# Mutating a minibinder against a DUF433 protein

The target is a DUF433 domain-containing protein from Planctomycetia.

Target sequence: MSTEPRTPHTKFAHIAATPGIVGGEPRVSGTRIRVRDVVAVRDLQAATPEEIATIYYPHLSLAQVYAALAYYEDHRQEIDSLKEEEATFIADMRRSKPPYLDVGEGE

Starting binder sequence: NIIEILKEYLEMIKKENPKYARFLDIFIGFLELYEEGIPAFVYSKEEVELILDKFVSSYIELKKKKKKKKKKKQ

Predicted structure:
């Protein structure tokens, strides 16, 4: 039985997710640069992978940049959900005190 | 020295509110990149200022509440 249609056996070299490191988000291994950060530079600065590795994150190799972008393409829903969770958290901060301050207060 | 303050705050809250602590951990990571001169574009300048103000203010309020409790024990 082939594994090609579901999940390639290819590991995402250069990508790690570790509890307690940038909230456990997928990131470039050995750095605090998340997959989301690389995607954000690409989209918000209209940056090519080469520009990301030379201008924005010059201590990332081009291979690391491509790995982050490839991870995003295979895990769009996961990464986009993390973005939405943080956007919701920031919106909540704008309106009220964080929930941790008064845990039992009108939850 | 703000990063050290926020790391202290993280330790104070991570058991009671792990989801909130996760976002604080993420923000600390961003500040560490910023201190190293590494740009991140997921937060606007206004968002950075907002998040920082809210976390620091919450830390200060928590410290005030704990200080008041210690005084009342006398």
């Amino acid at each position: 039985m082939s594994t090609e249609p579901r999940t390639p056996h290819t590991k995402f070299a250069h990508i790690a997710a570790t509890p307690g490191i940038v909230g456990g988000e997928p990131r470039v291994s050995g750095t605090r640069i998340r997959v989301r950060d690389v995607v954000a530079v690409r989209d918000l600065q209209a940056a090519t992978p080469e520009e990301i590795a030379t201008i924005y994150y010059p201590h990332l190799s081009l291979a690391q940049v491509y790995a982050a972008l490839a991870y995003y393409e295979d895990h769009r829903q996961e990464i986009d959900s993390l973005k939405e969770e943080e956007a919701t958290f920031i919106a909540d901060m704008r309106r009220s005190k964080p929930p941790y301050l008064d845990v039992g207060e009108g939850e | 020295n703000i990063i050290e303050i926020l790391k202290e705050y993280l330790e104070m809250i991570k058991k009671e509110n792990p989801k909130y602590a996760r976002f604080l951990d993420i923000f600390i990571g961003f500040l560490e990149l910023y201190e190293e001169g590494i740009p991140a574009f997921v937060y606007s300048k206004e968002e950075v200022e907002l998040i920082l103000d809210k976390f620091v203010s919450s830390y200060i309020e928590l410290k005030k509440k704990k200080k008041k409790k210690k005084k009342k024990k006398q």

Every structure and every effect on binding described here comes from computation, not experiment.

1. Do I13V and E32M weaken or strengthen the binder's predicted grip? Ile13, in helix 1, has no lasting target contact, while Glu32, in helix 2, forms a salt bridge with target Arg32. Result: They strengthen the predicted grip and become the baseline. Val13 makes no contact either, and Met32 lies against the arginine. Nonpolar packing may suit this spot better than charge pairing, though neither mutation is tested alone.

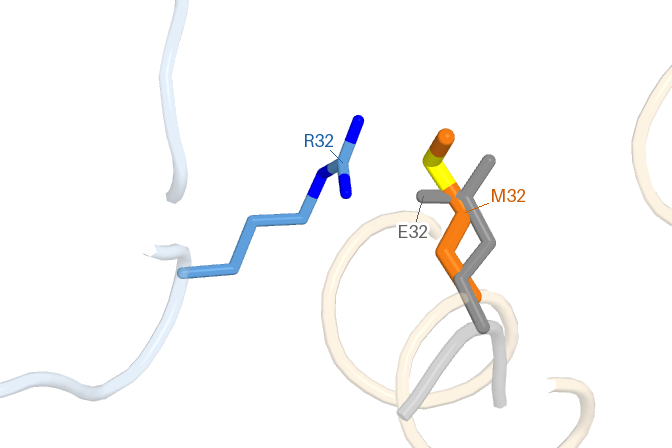
E32M beside target Arg32, with the old side chain gray, the new one orange and the target blue. Here and below, any dashes link polar atoms that lie close in one sampled model; the discussion ignores those that don't recur across predictions.

2. Is the V42A, L50F, K54Y, E61N mutant predicted to bind less well than the baseline? Loop residue Val42 grazes the target near Asp37. In helix 3, Leu50 touches target Arg94, Lys54 Met93, and Glu61 Val103. Result: No, it is predicted to bind better and becomes the baseline. Phe50 adds Met93, Asn61 meets Tyr100, and Tyr54 covers Met93 and Lys97 through Pro99 while hydrogen bonding to Ser96. Broader aromatic packing is a plausible reason.

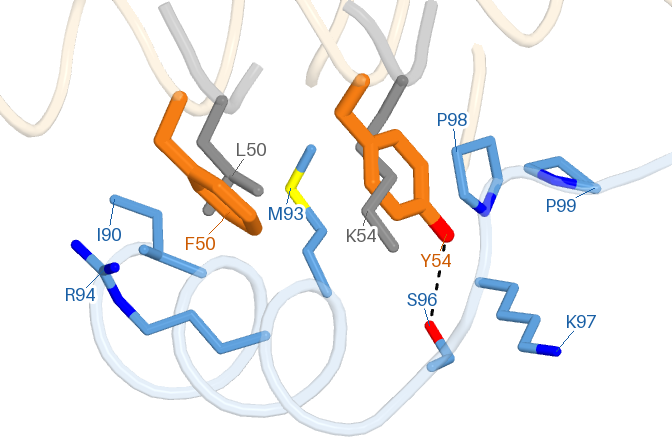
K54Y and L50F near target Met93, Arg94 and Ser96 through Pro99.

3. How do N17D and M32L compare with the baseline? Loop residue Asn17 makes no steady contact, and Met32 rests on target Arg32. Result: They probably match it, so the baseline stays. Asp17 remains uninvolved and Leu32 keeps the arginine contact, suggesting leucine can substitute for methionine.

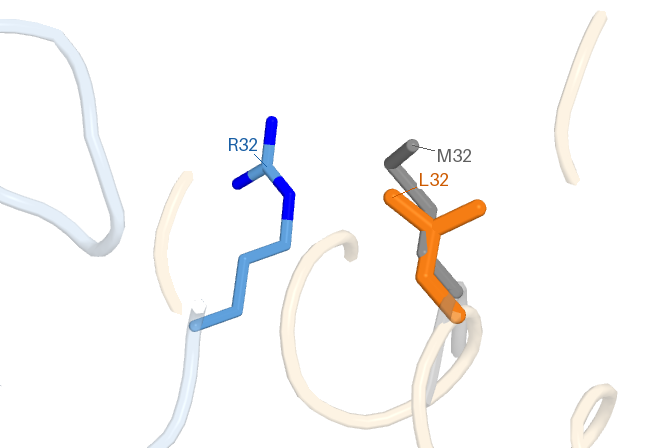
M32L beside target Arg32.

4. Are Y43L and K69Q a good or bad idea for predicted binding? Loop residue Tyr43 hydrogen bonds to target Glu86 and touches Ile90; Lys69, in helix 3, has no regular partner. Result: A bad idea, as predicted binding drops. Leu43 hardly reaches either residue and has no hydroxyl to offer, the likely cause since Gln69 stays out of contact.

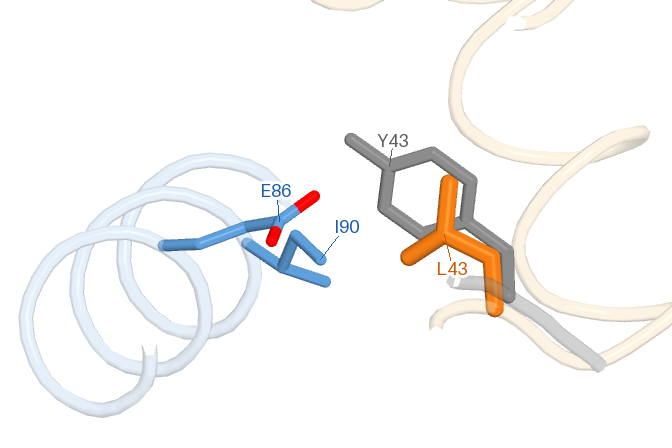
Y43L near target Glu86 and Ile90.

5. Do F23R, D25F, I38Y and A42E loosen or tighten the modelled grip? In helix 2, Phe23 sits on target Glu86 and Phe89, and Asp25 bonds to the Gly23 backbone. In the loop, Ile38 touches target Tyr57 and His59, and Ala42 brushes Arg34 and Asp37. Result: They loosen the predicted grip drastically. No reliable bound arrangement emerges, so the contacts cannot single out a cause.

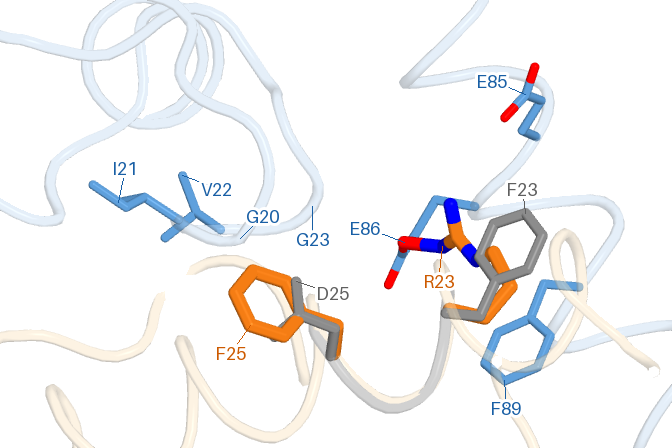
D25F and F23R with target Gly20 through Gly23, Glu86 and Phe89.

6. Is the M32E, E47V mutant expected to be a weaker binder than the baseline? Met32 contacts target Arg32, while Glu47, in helix 3, skims Ile90 and Arg94. Result: Yes, predicted binding is far weaker. Val47 meets Ile90 and Glu32 regains its salt bridge, but the binder loses hydrogen bonds to target Gly23. This fits a nonpolar preference at 32, though Val47 may share the blame.

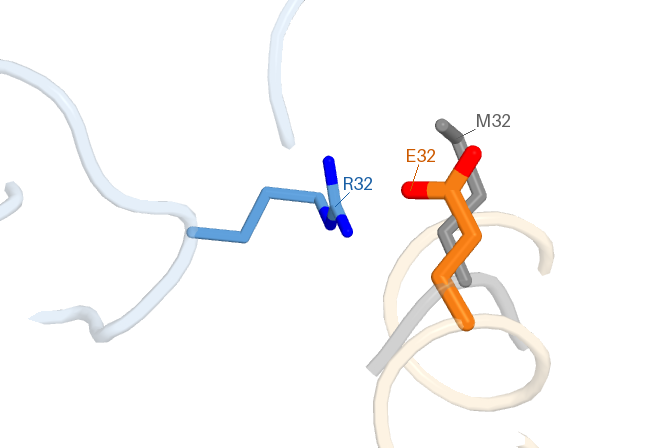
M32E beside target Arg32.

7. How does the F23Y, D25S, F50L, Y54K mutant measure up? Phe23 touches target Glu86 and Phe89, Asp25 touches Gly20 and Gly23, and Phe50 and Tyr54 cover the stretch from Met93 to Pro99. Result: It probably falls far below the baseline. Tyr23 keeps its partners and Ser25 still bonds to Gly23, but Leu50 loses Met93 and Lys54 misses both prolines. Giving up the helix 3 rings is the likeliest cost.

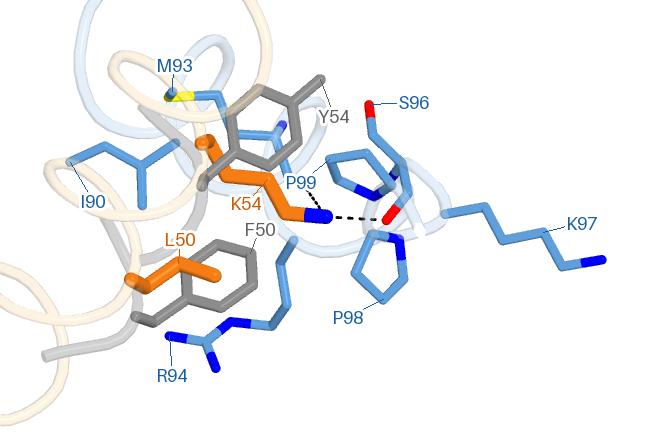
Y54K and F50L near target Met93, Arg94, Pro98 and Pro99.

8. Would M32I, L33F, F55Y and S58D help or hurt? Met32 and Leu33 lean on target Arg32; in helix 3, Phe55 touches Met93 and Ser58 touches Pro99. Result: They hurt predicted binding badly. Asp58 gains backbone hydrogen bonds to target Tyr100 and Leu101, yet binder Ile26 loses Val22 and Tyr54 loses Pro99. The new side chains may displace useful packing nearby.

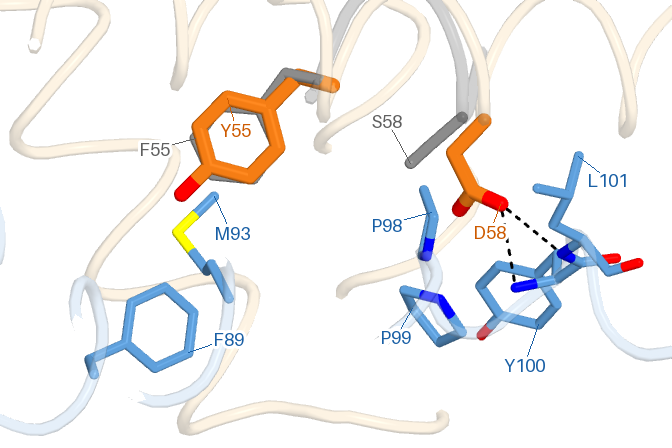
S58D and F55Y near target Met93 and Pro98 through Leu101.

9. Do G29D and K65W strengthen or weaken the computed hold? Gly29, in helix 2, lies just within reach of target Val22 and Arg32, and Lys65, in helix 3, grazes Tyr100. Result: They sharply weaken the predicted hold. Trp65 finds no partner. Asp29 bonds to Val22 and pairs with Arg32, but binder Asp25 and Met32 lose contacts, suggesting there is little room beyond glycine.

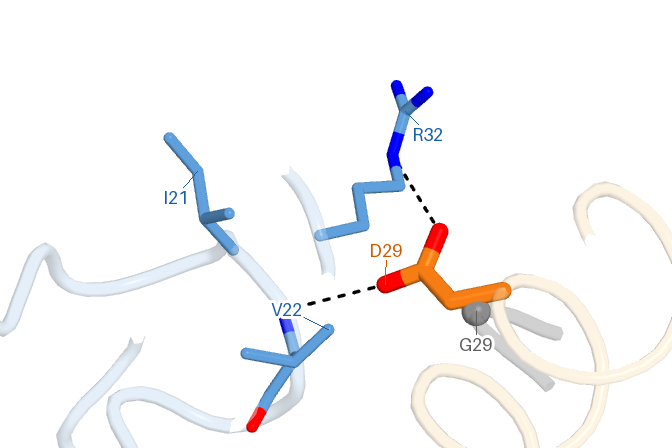
G29D near target Ile21, Val22 and Arg32.

10. Is the Y20W, Y43R mutant predicted to bind less well? Tyr20, in helix 2, touches target Phe89 and Pro99, and Tyr43 engages Glu86 and Ile90. Result: Yes, its predicted binding is weaker. Trp20 keeps both contacts. Arg43 pairs with Glu86 but sits near target Arg34, and binder Pro39 loses Tyr56 and Tyr57. Repulsion between the arginines may unsettle the loop.

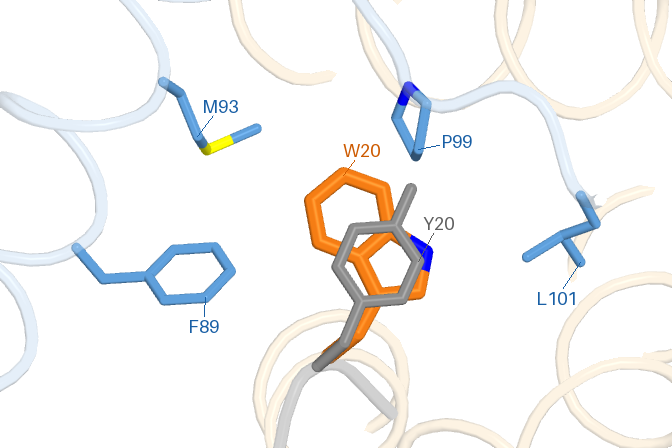
Y20W near target Phe89, Met93, Pro99 and Leu101.

11. How do Y54F and K66H fare against the baseline? Tyr54 covers target Met93 and Lys97 through Pro99 and bonds to Ser96; Lys66, in helix 3, has no lasting contact. Result: They probably match it and are not kept. His66 stays uninvolved. Phe54 retains the packing without the hydrogen bond, so the ring seems more important than the hydroxyl.

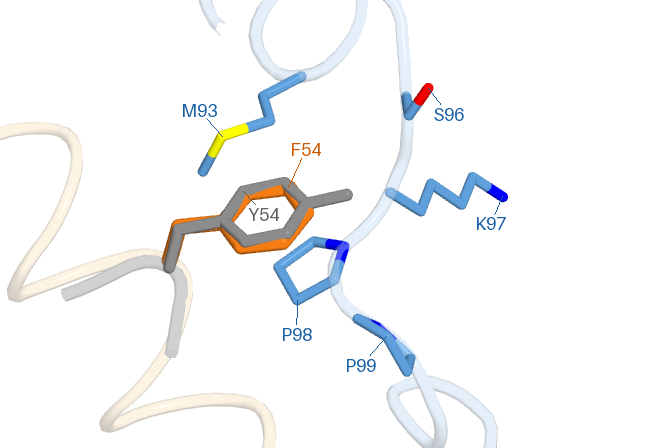
Y54F near target Met93 and Ser96 through Pro99.

12. Are E16R and S57W good or bad for modelled binding? Glu16, in helix 1, has no steady partner, and Ser57, in helix 3, touches target Pro98. Result: Neither, as predicted binding holds steady and the baseline stays. Arg16 reaches target Tyr100 and Trp57 still meets only Pro98, so extra bulk apparently adds little here.

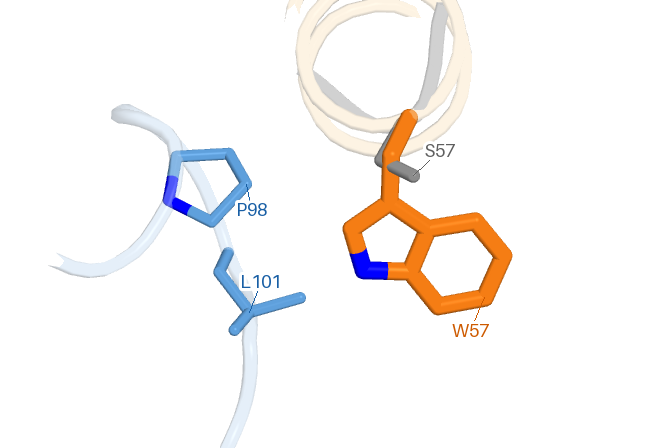
S57W near target Pro98 and Leu101.

13. Do P39I and Y43Q tighten or loosen the computed grip? Loop residue Pro39 nestles against target Tyr56 and Tyr57, with a backbone hydrogen bond to the latter, while Tyr43 holds Glu86 and Ile90. Result: They greatly loosen the predicted grip. Ile39 only brushes Tyr56 and Gln43 loses its partners, so the loop appears to give up anchors on both sides.

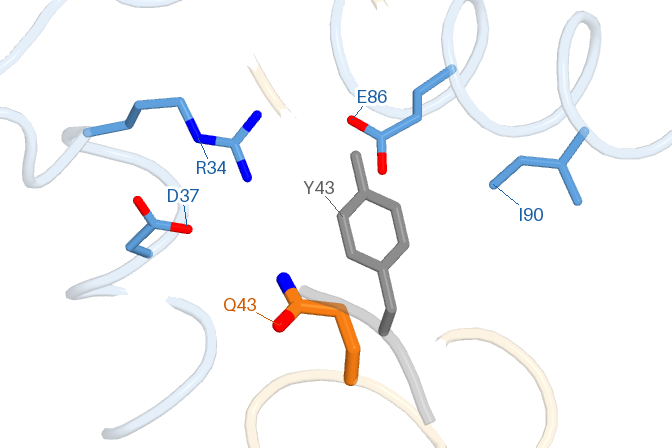
Y43Q with target Arg34, Asp37, Glu86 and Ile90.

14. Is the E16L, F23L, M32F, K65V mutant expected to be weaker than the baseline? Glu16 has no regular contact, Phe23 touches target Glu86 and Phe89, Met32 touches Arg32, and Lys65 skims Tyr100. Result: Yes, it is predicted to be much weaker. Leu16, Leu23 and Val65 all find partners, but Phe32 and binder Leu33 lose the arginine. A rigid ring may fit poorly at 32, though the mutations cannot be separated.

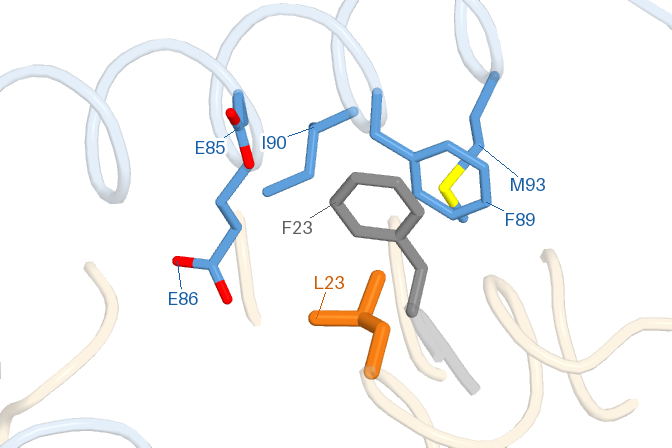
F23L near target Glu86, Phe89 and Met93.

15. Where do Y43L and E46D stand against the baseline? Tyr43 contacts target Glu86 and Ile90, and Glu46, in helix 3, forms a salt bridge with Arg94. Result: They probably underperform it. Leu43 again falls short of its partners, and the shorter Asp46 loses the bridge. The resemblance to mutant 4 points toward the missing tyrosine.

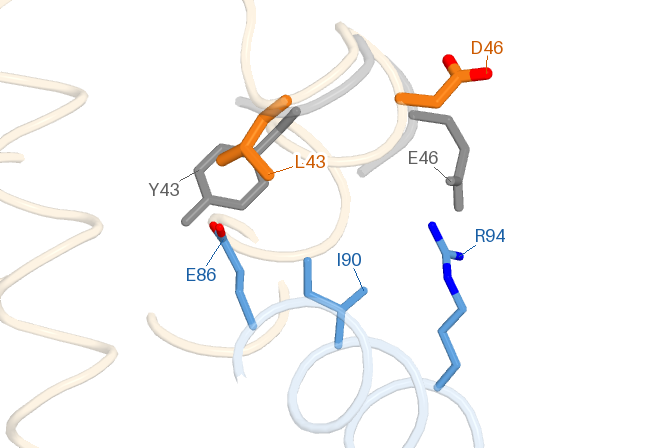
Y43L and E46D near target Glu86, Ile90 and Arg94.

16. Are I26H and Y54N a good or bad move? Ile26, in helix 2, rests on target Val22 and Gly23, and Tyr54 spans Met93 and the Ser96 to Pro99 loop. Result: A very bad one for predicted binding. His26 trades Val22 for a hydrogen bond to target Glu25, and Asn54 keeps only Met93. Polar side chains seem poor replacements for this packing.

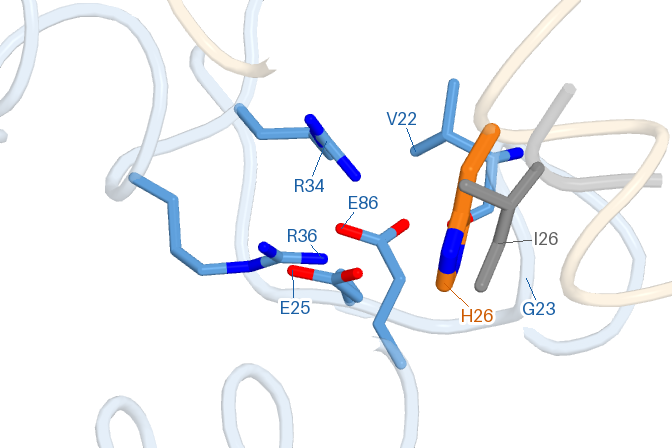
I26H near target Val22, Gly23 and Glu25.

17. Do F23Y and A40S weaken or strengthen the modelled grip? Phe23 lies on target Glu86 and Phe89, and loop residue Ala40 grazes Tyr57. Result: They strengthen the predicted grip and become the baseline. Tyr23 keeps the same partners, while Ser40 lightly touches Asp37 and Tyr57. These contacts do not explain the gain, but it suggests that Tyr23 was not the problem in mutant 7.

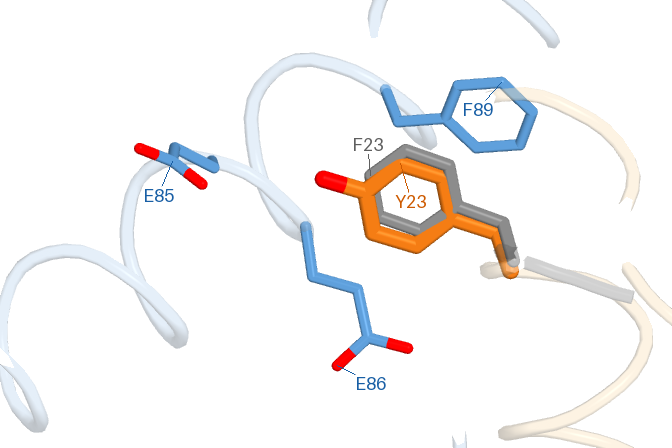
F23Y near target Glu85, Glu86 and Phe89.

18. Is the Y20M, E46D mutant predicted to bind less well than this baseline? Tyr20 touches target Phe89 and Pro99, and Glu46 pairs with Arg94. Result: No, it is predicted to bind about as well, and the baseline stays. Met20 keeps only Phe89 and Asp46 loses the bridge. Both losses seem tolerable, perhaps offset by binder Glu16 reaching Tyr100 and Lys19 reaching Phe89.

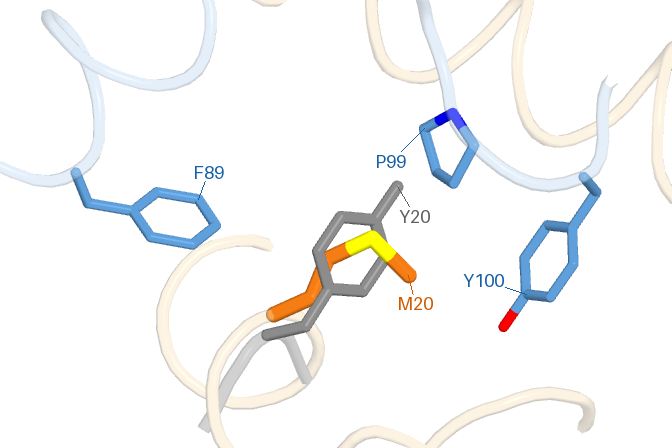
Y20M near target Phe89, Pro99 and Tyr100.

19. How do E46D and F55R compare with the baseline? Glu46 pairs with target Arg94, and Phe55 rests on Met93. Result: They probably do far worse. Asp46 scarcely reaches Arg94, and Arg55 only skims Phe89 and Met93. Since mutant 18 tolerates E46D, the likelier cause is putting a charge against this hydrophobic patch.

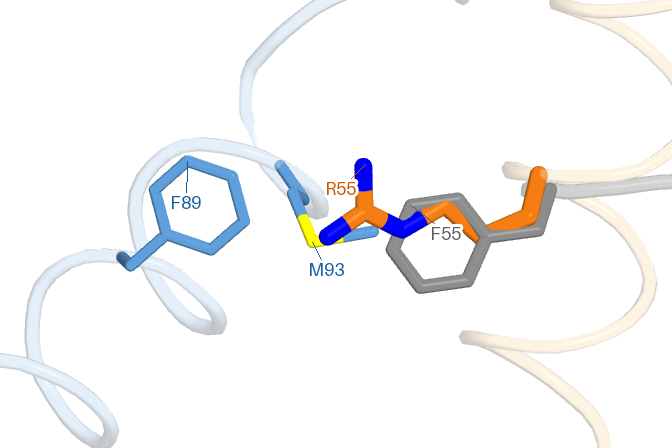
F55R near target Phe89 and Met93.

The best design is mutant 17, which carries I13V, F23Y, E32M, A40S, V42A, L50F, K54Y and E61N. It has a confidently modelled interface and is predicted to bind far better than the start.

Final binder sequence: NIIEILKEYLEMVKKENPKYARYLDIFIGFLMLYEEGIPSFAYSKEEVEFILDYFVSSYINLKKKKKKKKKKKQ

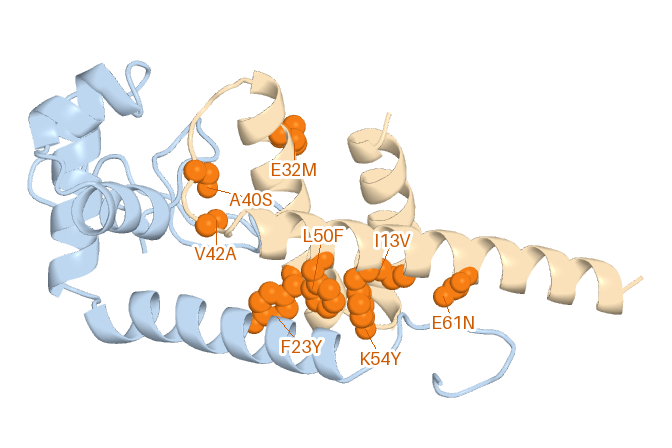
The final complex, with the target pale blue, the binder pale orange and side chains that differ from the start as orange spheres.

For this target, the predictions favor aromatic packing from Glu86 through Pro99. That means tyrosine at binder position 43, phenylalanine at 50 and 55, tyrosine or phenylalanine at 54, and a ring at 23, tyrosine in the best design. Elsewhere they favor methionine or leucine at 32 against target Arg32, Ile26 against Val22, glycine at 29, and Pro39 against Tyr56 and Tyr57. Positions 20, 46 and 57 look more forgiving.

Because the mutations come in groups, these preferences are inferences. They argue against charges at 29, 32, 43 and 55, against removing the rings at 43 and 54, and against buying a new salt bridge or hydrogen bond at the cost of existing packing.